# A helical minibinder against ribosome-binding factor A

The target is bacterial ribosome-binding factor A: MKERRFQRLVETVRAEVEDILRTGIADPRLGFITITRVKLSPDATHAFIFYSTLGTDDERRQSQDAVESAKGYARRLLAERMSLRTVPELHFIHDTSIEEGEEVLRIMRNLGRNDG

The starting design is a minibinder of 93 residues: QFVNELGEVFSTEQFERFADRVVGLVREAREIRDPRERQRAAEATAAIVAAGGLLFGLENDDIQILRYLTLKAADDEKILELLKSQFQALANQ

Structure prediction before any mutation:
């Protein structure tokens, strides 16, 4: 039961945050952001919101800056929409899965050993 | 308990030792006064987190969360506590 309820909460947070970024905040730089995944901490007090950006390098950087500027306000809007006692702190993580894979391989070659 | 892509198996105790080492490195980074040097130490620690996450077979999303928290924890004790709780949650899975 708690597992199913937890998953519904994740889906609700994703849907509300996605709508907030698209229509709830009047910042055109947010229009090029796509949320790719949402995860919650086990106690649901933190939300990790993965996003990707579109456009040129400059447009993508502007979108990332807009997200960081908007996260406090986004959390306030989320609190209003959910009408709940506990609203998660929002953490926006730029989806870097391709670059991360290459970076990890490069770092592991440079370290030589891992003691644990 | 933990199985990577090479089929290697690691115990929860081994993962907890890795987590403790990461937390220790973050605490060392927090002692650095120069903000640029502190950021570089946090980045080095985050790289260790990424390599360890791959070694222990963590999902990519979990690795990204741990990296994010490691980078932020050098400047924020509340984030360090969250990093610790994320490690514990992964150890309990």
């Amino acid at each position: 039961m708690k597992e199913r309820r937890f998953q519904r909460l994740v889906e609700t947070v994703r849907a509300e945050v996605e709508d907030i970024l698209r229509t709830g905040i009047a910042d055109p730089r947010l229009g090029f952001i796509t949320i790719t995944r949402v995860k919650l901490s086990p106690d649901a007090t933190h939300a990790f919101i993965f996003y990707s950006t579109l456009g040129t390098d400059d447009e993508r950087r502007q979108s990332q800056d807009a997200v960081e500027s908007a996260k406090g306000y986004a959390r306030r809007l989320l609190a209003e929409r959910m009408s709940l006692r506990t609203v998660p702190e929002l953490h926006f993580i730029h989806d870097t899965s391709i670059e991360e894979g290459e970076e990890v391989l490069r770092i592991m070659r440079n370290l030589g050993r891992n003691d644990g | 308990q933990f199985v990577n892509e090479l089929g290697e198996v690691f115990s929860t105790e081994q993962f907890e030792r890795f987590a403790d080492r990461v937390v220790g490195l973050v605490r060392e980074a927090r002692e650095i006064r120069d903000p640029r040097e502190r950021q570089r130490a946090a980045e080095a620690t985050a790289a260790i987190v990424a390599a360890g996450g791959l070694l222990f077979g963590l999902e990519n999303d979990d690795i990204q969360i741990l990296r994010y928290l490691t980078l932020k924890a050098a400047d924020d004790e509340k984030i360090l506590e969250l990093l610790k709780s994320q490690f514990q949650a992964l150890a309990n899975q």

The site centres on the target's strands, where F48, F50 and I93 offer a hydrophobic surface bordered by R37, K39, H46 and H91. The binder lays helix 3 across it, with I65 and L69 on the phenylalanines, D61 and D62 paired with the basic residues, and Y68 on H91. Helix 4 adds L82 and Q86. All structures and binding effects described here are computed estimates that still await experimental testing. Each round changes the binder and is compared with the running best, initially the starting design.

## The basic edge and the aromatic centre

The predicted effect of D61K+Q86K on binding is strongly unfavorable. Binder D61 forms a salt bridge with target R37 and touches K39 and F50, while binder Q86 rests on target F48. The variant has no reliable binding pose, plausibly because a lysine at 61 turns attraction into repulsion, although Q86K may contribute.

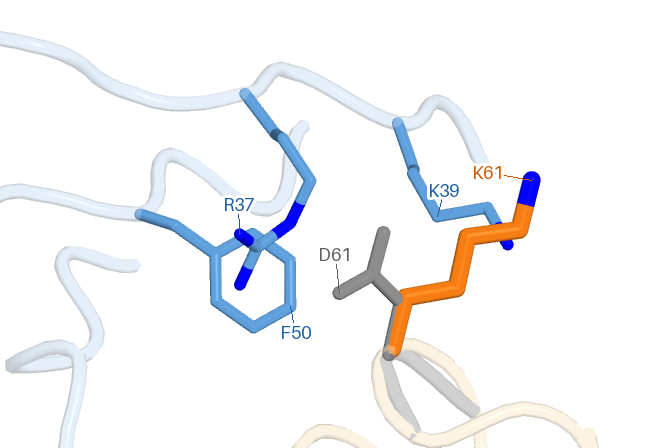
D61K beside target R37, K39 and F50, laid onto the earlier pose, with the old side chain gray, the new one orange and target residues blue. Only one of the repeated predictions is pictured each time, with dashes for its possible hydrogen bonds; only those that persist from model to model count as bonds in the text.

Consider next Y68L+L82F, which is predicted to hurt binding. No dependable placement emerges. Leucine cannot supply the hydrogen bond from binder Y68 to target H91, and phenylalanine may be too bulky where binder L82 meets target H46 and F48.

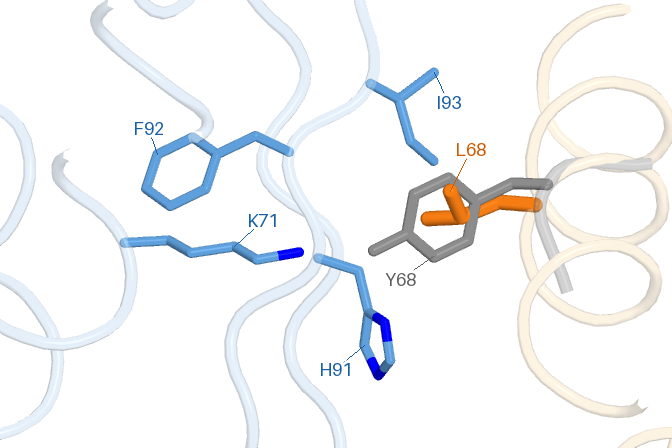
Y68L with target K71, H91, F92 and I93.

With E59L+L69E applied, modelled binding is greatly reduced and the pose becomes uncertain. Binder L69 lies against target F48, so glutamate would bring a charge onto a hydrophobic contact. E59L also removes an acid that grazes target K39.

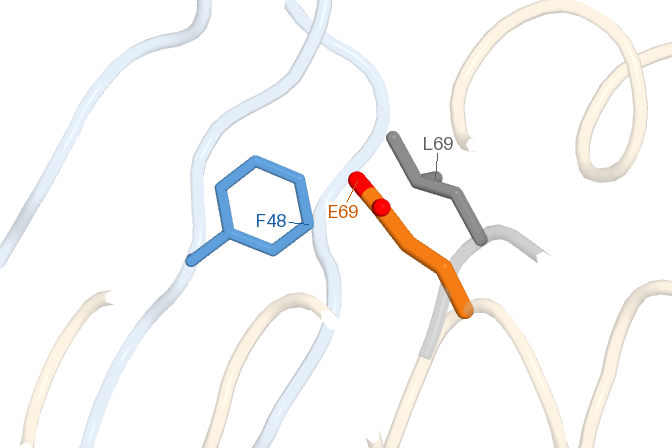
L69E with target F48.

For D61N+L82S, the computed effect is strongly unfavorable, with no credible complex. Asparagine keeps the shape of binder D61 but lacks the charge that pairs with target R37. Small, polar serine would probably leave target H46 and F48 less well covered.

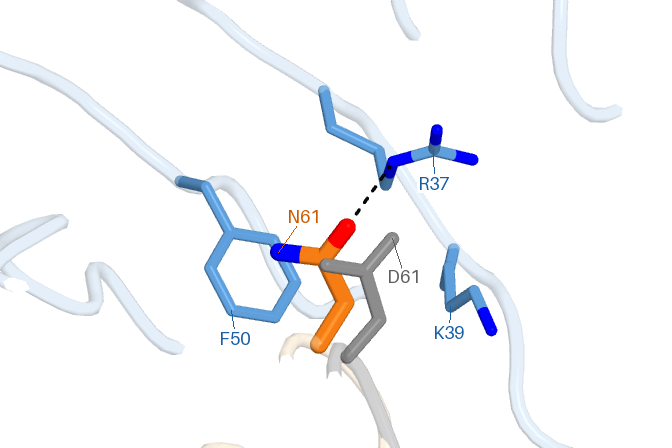
D61N with target R37, K39 and F50.

L55Y+I79L leaves predicted binding about the same. Binder position 55 has no persistent target contact with either side chain. I79 only brushes target H91, and leucine brushes both H46 and H91, so these positions seem peripheral. The starting design remains the running best.

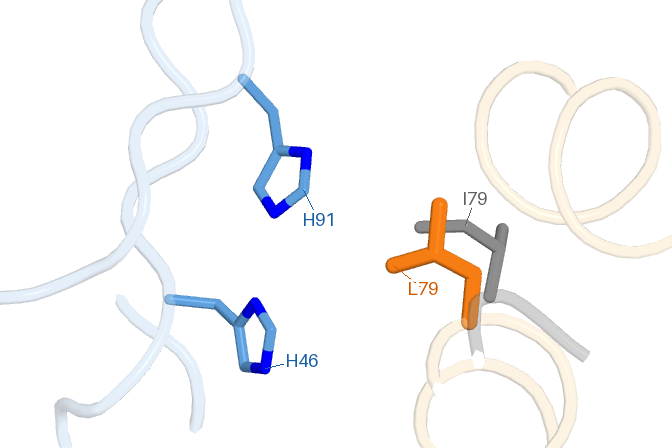
I79L with target H46 and H91.

## Around target D95 and the flanks of the site

With D61Y+R67K applied, binding is expected to be greatly enhanced. Binder Y61 gives up the salt bridge to target R37 but still lies against R37 and F50, and now reaches D95 with a hydrogen bond. Binder K67 forms a salt bridge with target E100, which arginine only grazed. Binder Q64 also gains hydrogen bonds to target D95 and the backbone of T96.

Tyrosine appears well suited here, offering a ring for packing and a hydroxyl for the carboxylate, though the gain belongs to the pair. Both changes enter the running best.

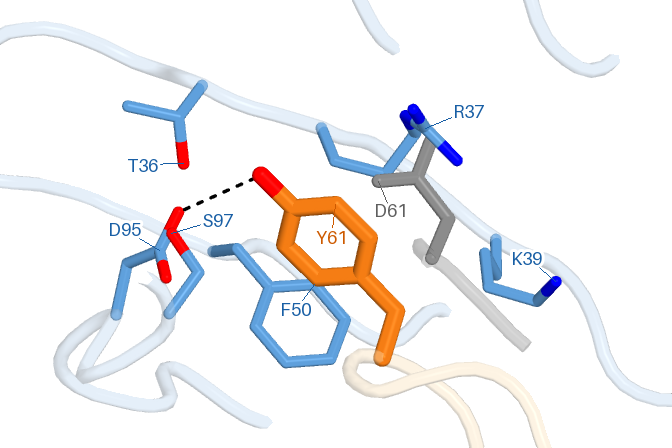
D61Y with target R37, K39, F50 and D95.

The predicted effect of L6I+Y61W is unfavorable. Tryptophan keeps the packing on target R37, F50 and D95 but loses the hydrogen bond to D95, and binder Q64 loses its bond to the target's T96 backbone. This suggests that an aromatic ring supplies only part of tyrosine's value. However, L6I also removes a contact with target M108.

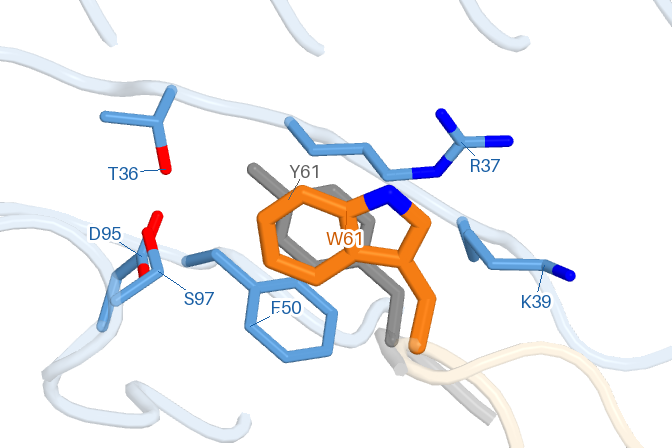
Y61W with target R37, F50 and D95.

Q39R+A50S+L54R+Q86I is predicted to help binding. Binder positions 39 and 50 stay clear of the target, and L54R gives up a contact with target V104. At binder position 86, isoleucine rests on target S41, whereas glutamine touched F48. These contacts do not clearly explain the gain, and all four changes are carried forward together.

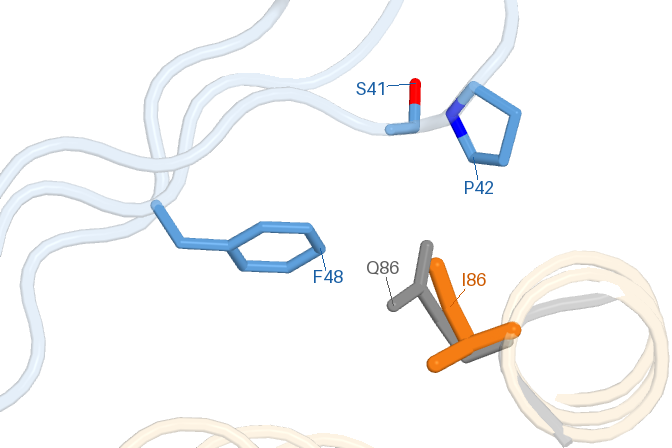
Q86I with target S41, P42 and F48.

With E59Q+Y61H+Y68L+L69F applied, computed binding falls sharply and no reliable pose remains. Binder E59, now paired with target K39, loses its charge. Histidine may be too short to reach target D95, leucine cannot hydrogen-bond to H91, and phenylalanine may crowd F48. The causes cannot be separated.

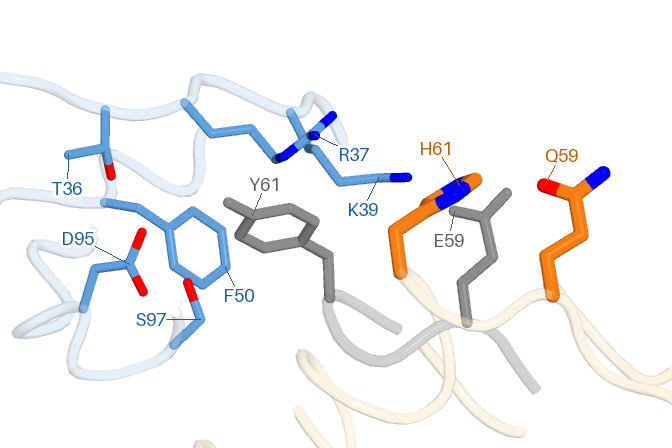
Y61H and E59Q with target R37, K39, F50 and D95.

The modelled effect of R33K+N60S is essentially neutral. Binder position 33 makes no lasting contact before or after. N60 skims target S97 and E100, while serine skims only S97, so little seems to depend on it. Neither change is kept.

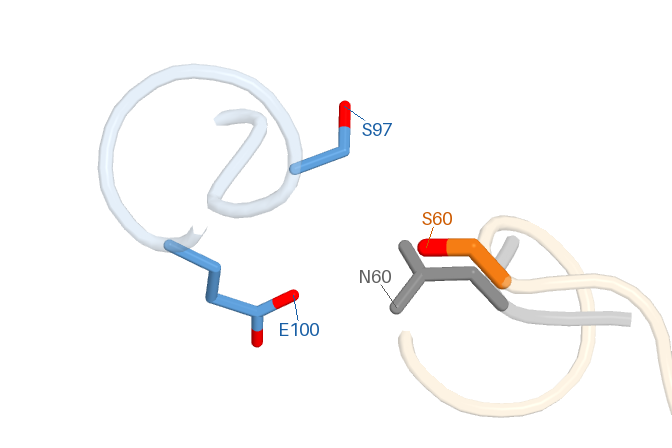
N60S with target S97 and E100.

## The binding faces of helices 3 and 4

Y61L+Y68W is predicted to hurt binding severely, leaving no dependable pose. Both binder tyrosines combine packing with a hydrogen bond, Y61 to target D95 and Y68 to target H91. Leucine has no polar group, while tryptophan is larger and holds its donor elsewhere, so both bonds are probably forfeited.

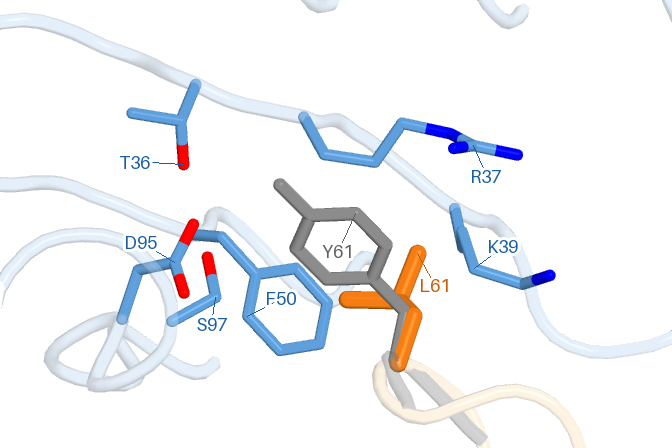
Y61L, laid onto the earlier pose, with target R37, F50 and D95.

With Q64F+I65L+Y68F+L69I applied, expected binding is greatly reduced and the binder cannot be placed with confidence. The phenylalanines remove the groups that hydrogen-bond to target D95, T96 and H91, while the leucine and isoleucine exchanges reshape the surface over F48 and F50. Hydrophobic character alone appears insufficient on this face.

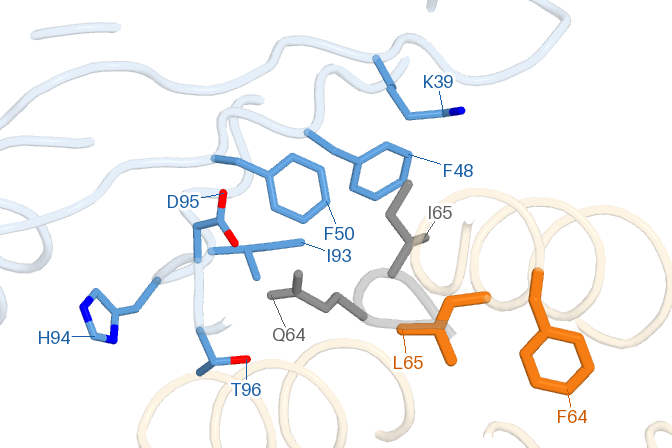
Q64F and I65L, laid onto the earlier pose, with target F48, F50, D95 and T96.

For N60Q+L82M, the predicted effect is strongly unfavorable. Yet binder M82 still lies on target H46 and F48, and Q60 remains marginal, grazing target E100. Binder A89 even gains a contact with target P42, and binder K72 is no longer close to the like charge of target K71. The contacts do not account for this loss.

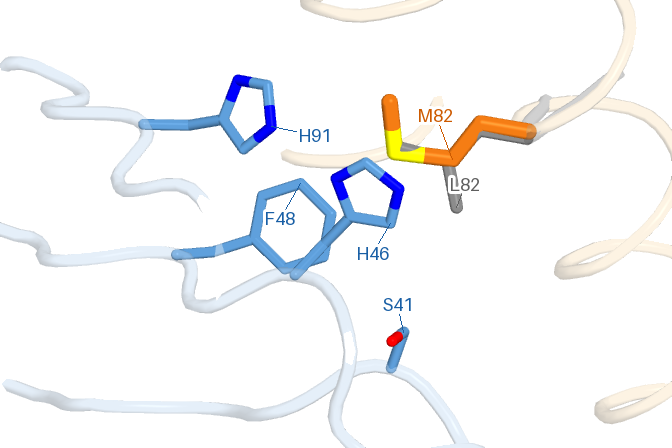
L82M with target S41, H46, F48 and H91.

Consider Y61N+Q64E+I65N+K72L, which is computed to weaken binding greatly. No credible pose survives. K72L removes a positive charge near target K71, but Q64E places an acid beside target D95. The two asparagines also replace side chains that cover target F50, and in the case of binder I65, F48 as well. These costs plausibly outweigh any relief.

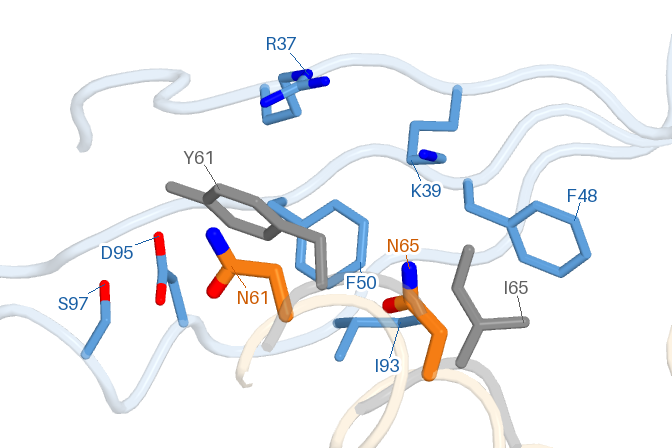
Y61N and I65N, laid onto the earlier pose, with target R37, F48, F50 and D95.

With R17E+I79L applied, predicted binding is enhanced. Binder position 17, in helix 1, has no sustained target contact, and position 79 just brushes target H91 with either residue, so the contacts offer no explanation. I79L also featured in a neutral round, but with a different partner and background, which leaves the credit unresolved. Both changes join the running best.

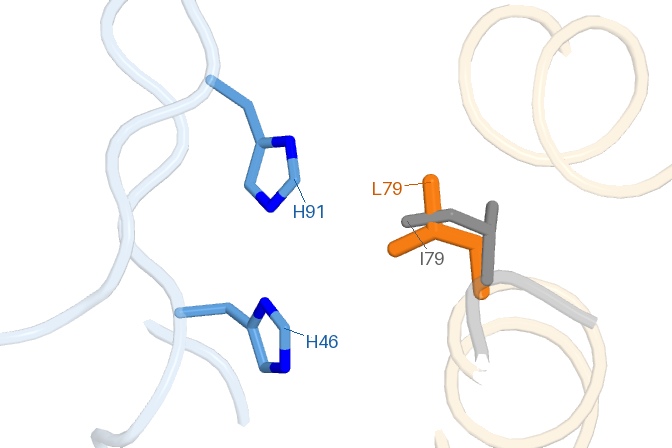
I79L with target H46 and H91.

## Contacts along the central sheet

The computed effect of Y61R+I65Y is strongly unfavorable, and the pose is no longer reliable. Arginine could in principle pair with target D95, but it would also bring positive charge next to R37. Tyrosine may be too large for the space binder I65 fills among target K39, F48 and F50.

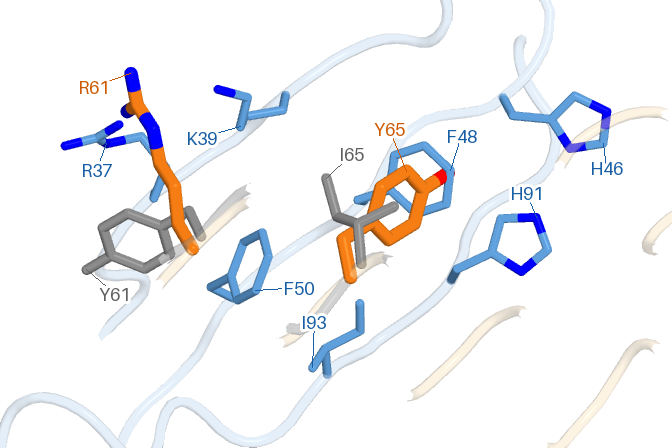
Y61R and I65Y, laid onto the earlier pose, with target R37, K39, F48 and F50.

Y61D+K72E is predicted to hurt binding. The binder shifts, and the restored D61 recovers its salt bridge with target R37, but neither it nor binder Q64 hydrogen-bonds to target D95. Binder E72 makes no stable contact, so reversing the charge yields no pairing with target K71. The result is consistent with the D95 hydrogen bonds being worth more than the original salt bridge.

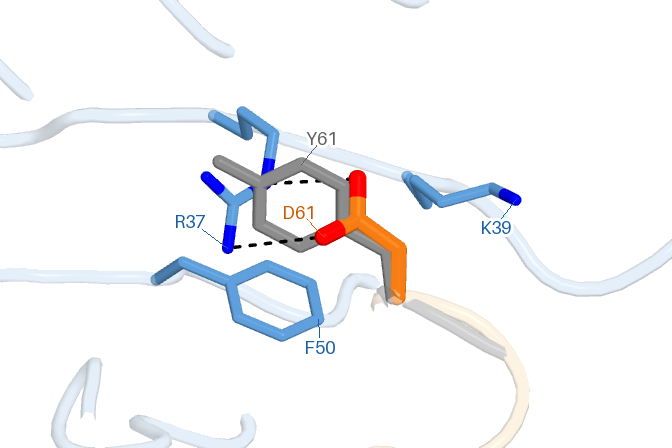
Y61D with target R37, K39 and F50, the old binder laid onto the new pose.

With I65D+L69M applied, modelled binding drops steeply and no trustworthy placement is found. Binder I65 and L69 together cover target F48. Aspartate might attract nearby K39 on the target, but burying it against F48 and F50 is probably costly, and flexible methionine may fit less snugly than leucine.

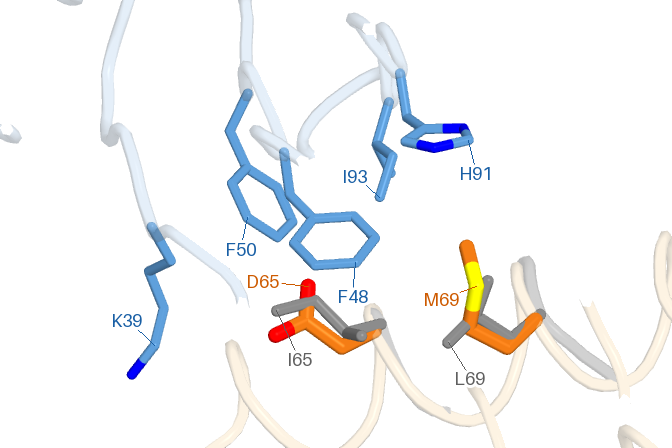
I65D and L69M, laid onto the earlier pose, with target K39, F48 and F50.

For E59W+Y68L, the predicted effect is strongly unfavorable. Binder E59 forms salt bridges with target R37 and K39, whereas tryptophan finds no lasting contact. Binder L68 still touches target H91 and I93 but lacks the hydrogen bond. The pose shifts, and binder Q64, L82 and I86 lose their links to target D95, F48 and S41, respectively. Polar contacts therefore seem to help hold the whole interface in register.

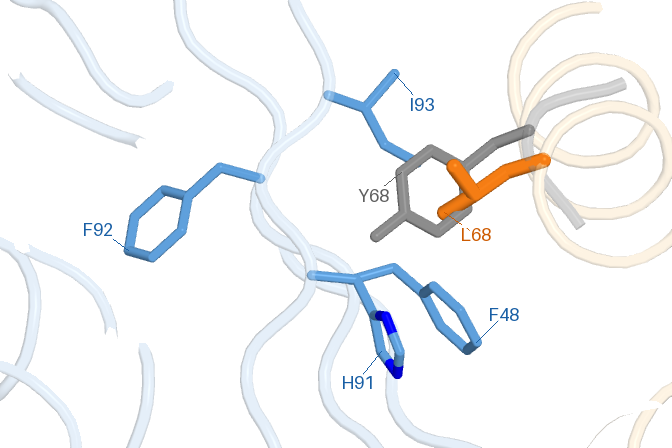
Y68L with target F48, H91, F92 and I93.

## The complete interface

The best design overall carries R17E+Q39R+A50S+L54R+D61Y+R67K+I79L+Q86I. It is predicted to bind far better than the starting design, with a confidently modelled interface.

Its sequence is: QFVNELGEVFSTEQFEEFADRVVGLVREAREIRDPRERRRAAEATAAIVSAGGRLFGLENYDIQILKYLTLKAADDEKLLELLKSIFQALANQ

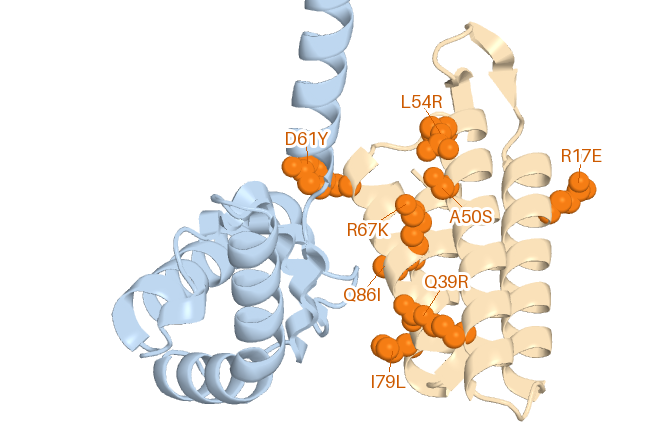
The final complex, with the target pale blue, the binder pale orange and side chains that differ from the start as orange spheres.

Because every round combines changes, preferences at single positions remain inferences. The predictions favor a closely fitted aliphatic centre, with binder I65, L69 and L82 covering target F48 and its neighbours F50 and H46. Binder I86 extends this surface to target S41.

Around that centre, they favor side chains that both pack and hydrogen-bond: binder Y61 and Q64 toward target D95, and binder Y68 toward target H91. Complementary charges complete the rim, with binder E59 and D62 facing the target's basic R37 and K39, and binder K78 pairing with target E89. The bridge from binder K67 to target E100 is less certain, as it is not among the final model's main contacts.

The predictions argue against positive charge at binder position 61, acids or small polar residues in the hydrophobic centre, and replacement of either interface tyrosine. Even conservative exchanges at 65, 69 and 82 appear only in variants with weaker predicted binding, so these positions are best left with their original branched side chains.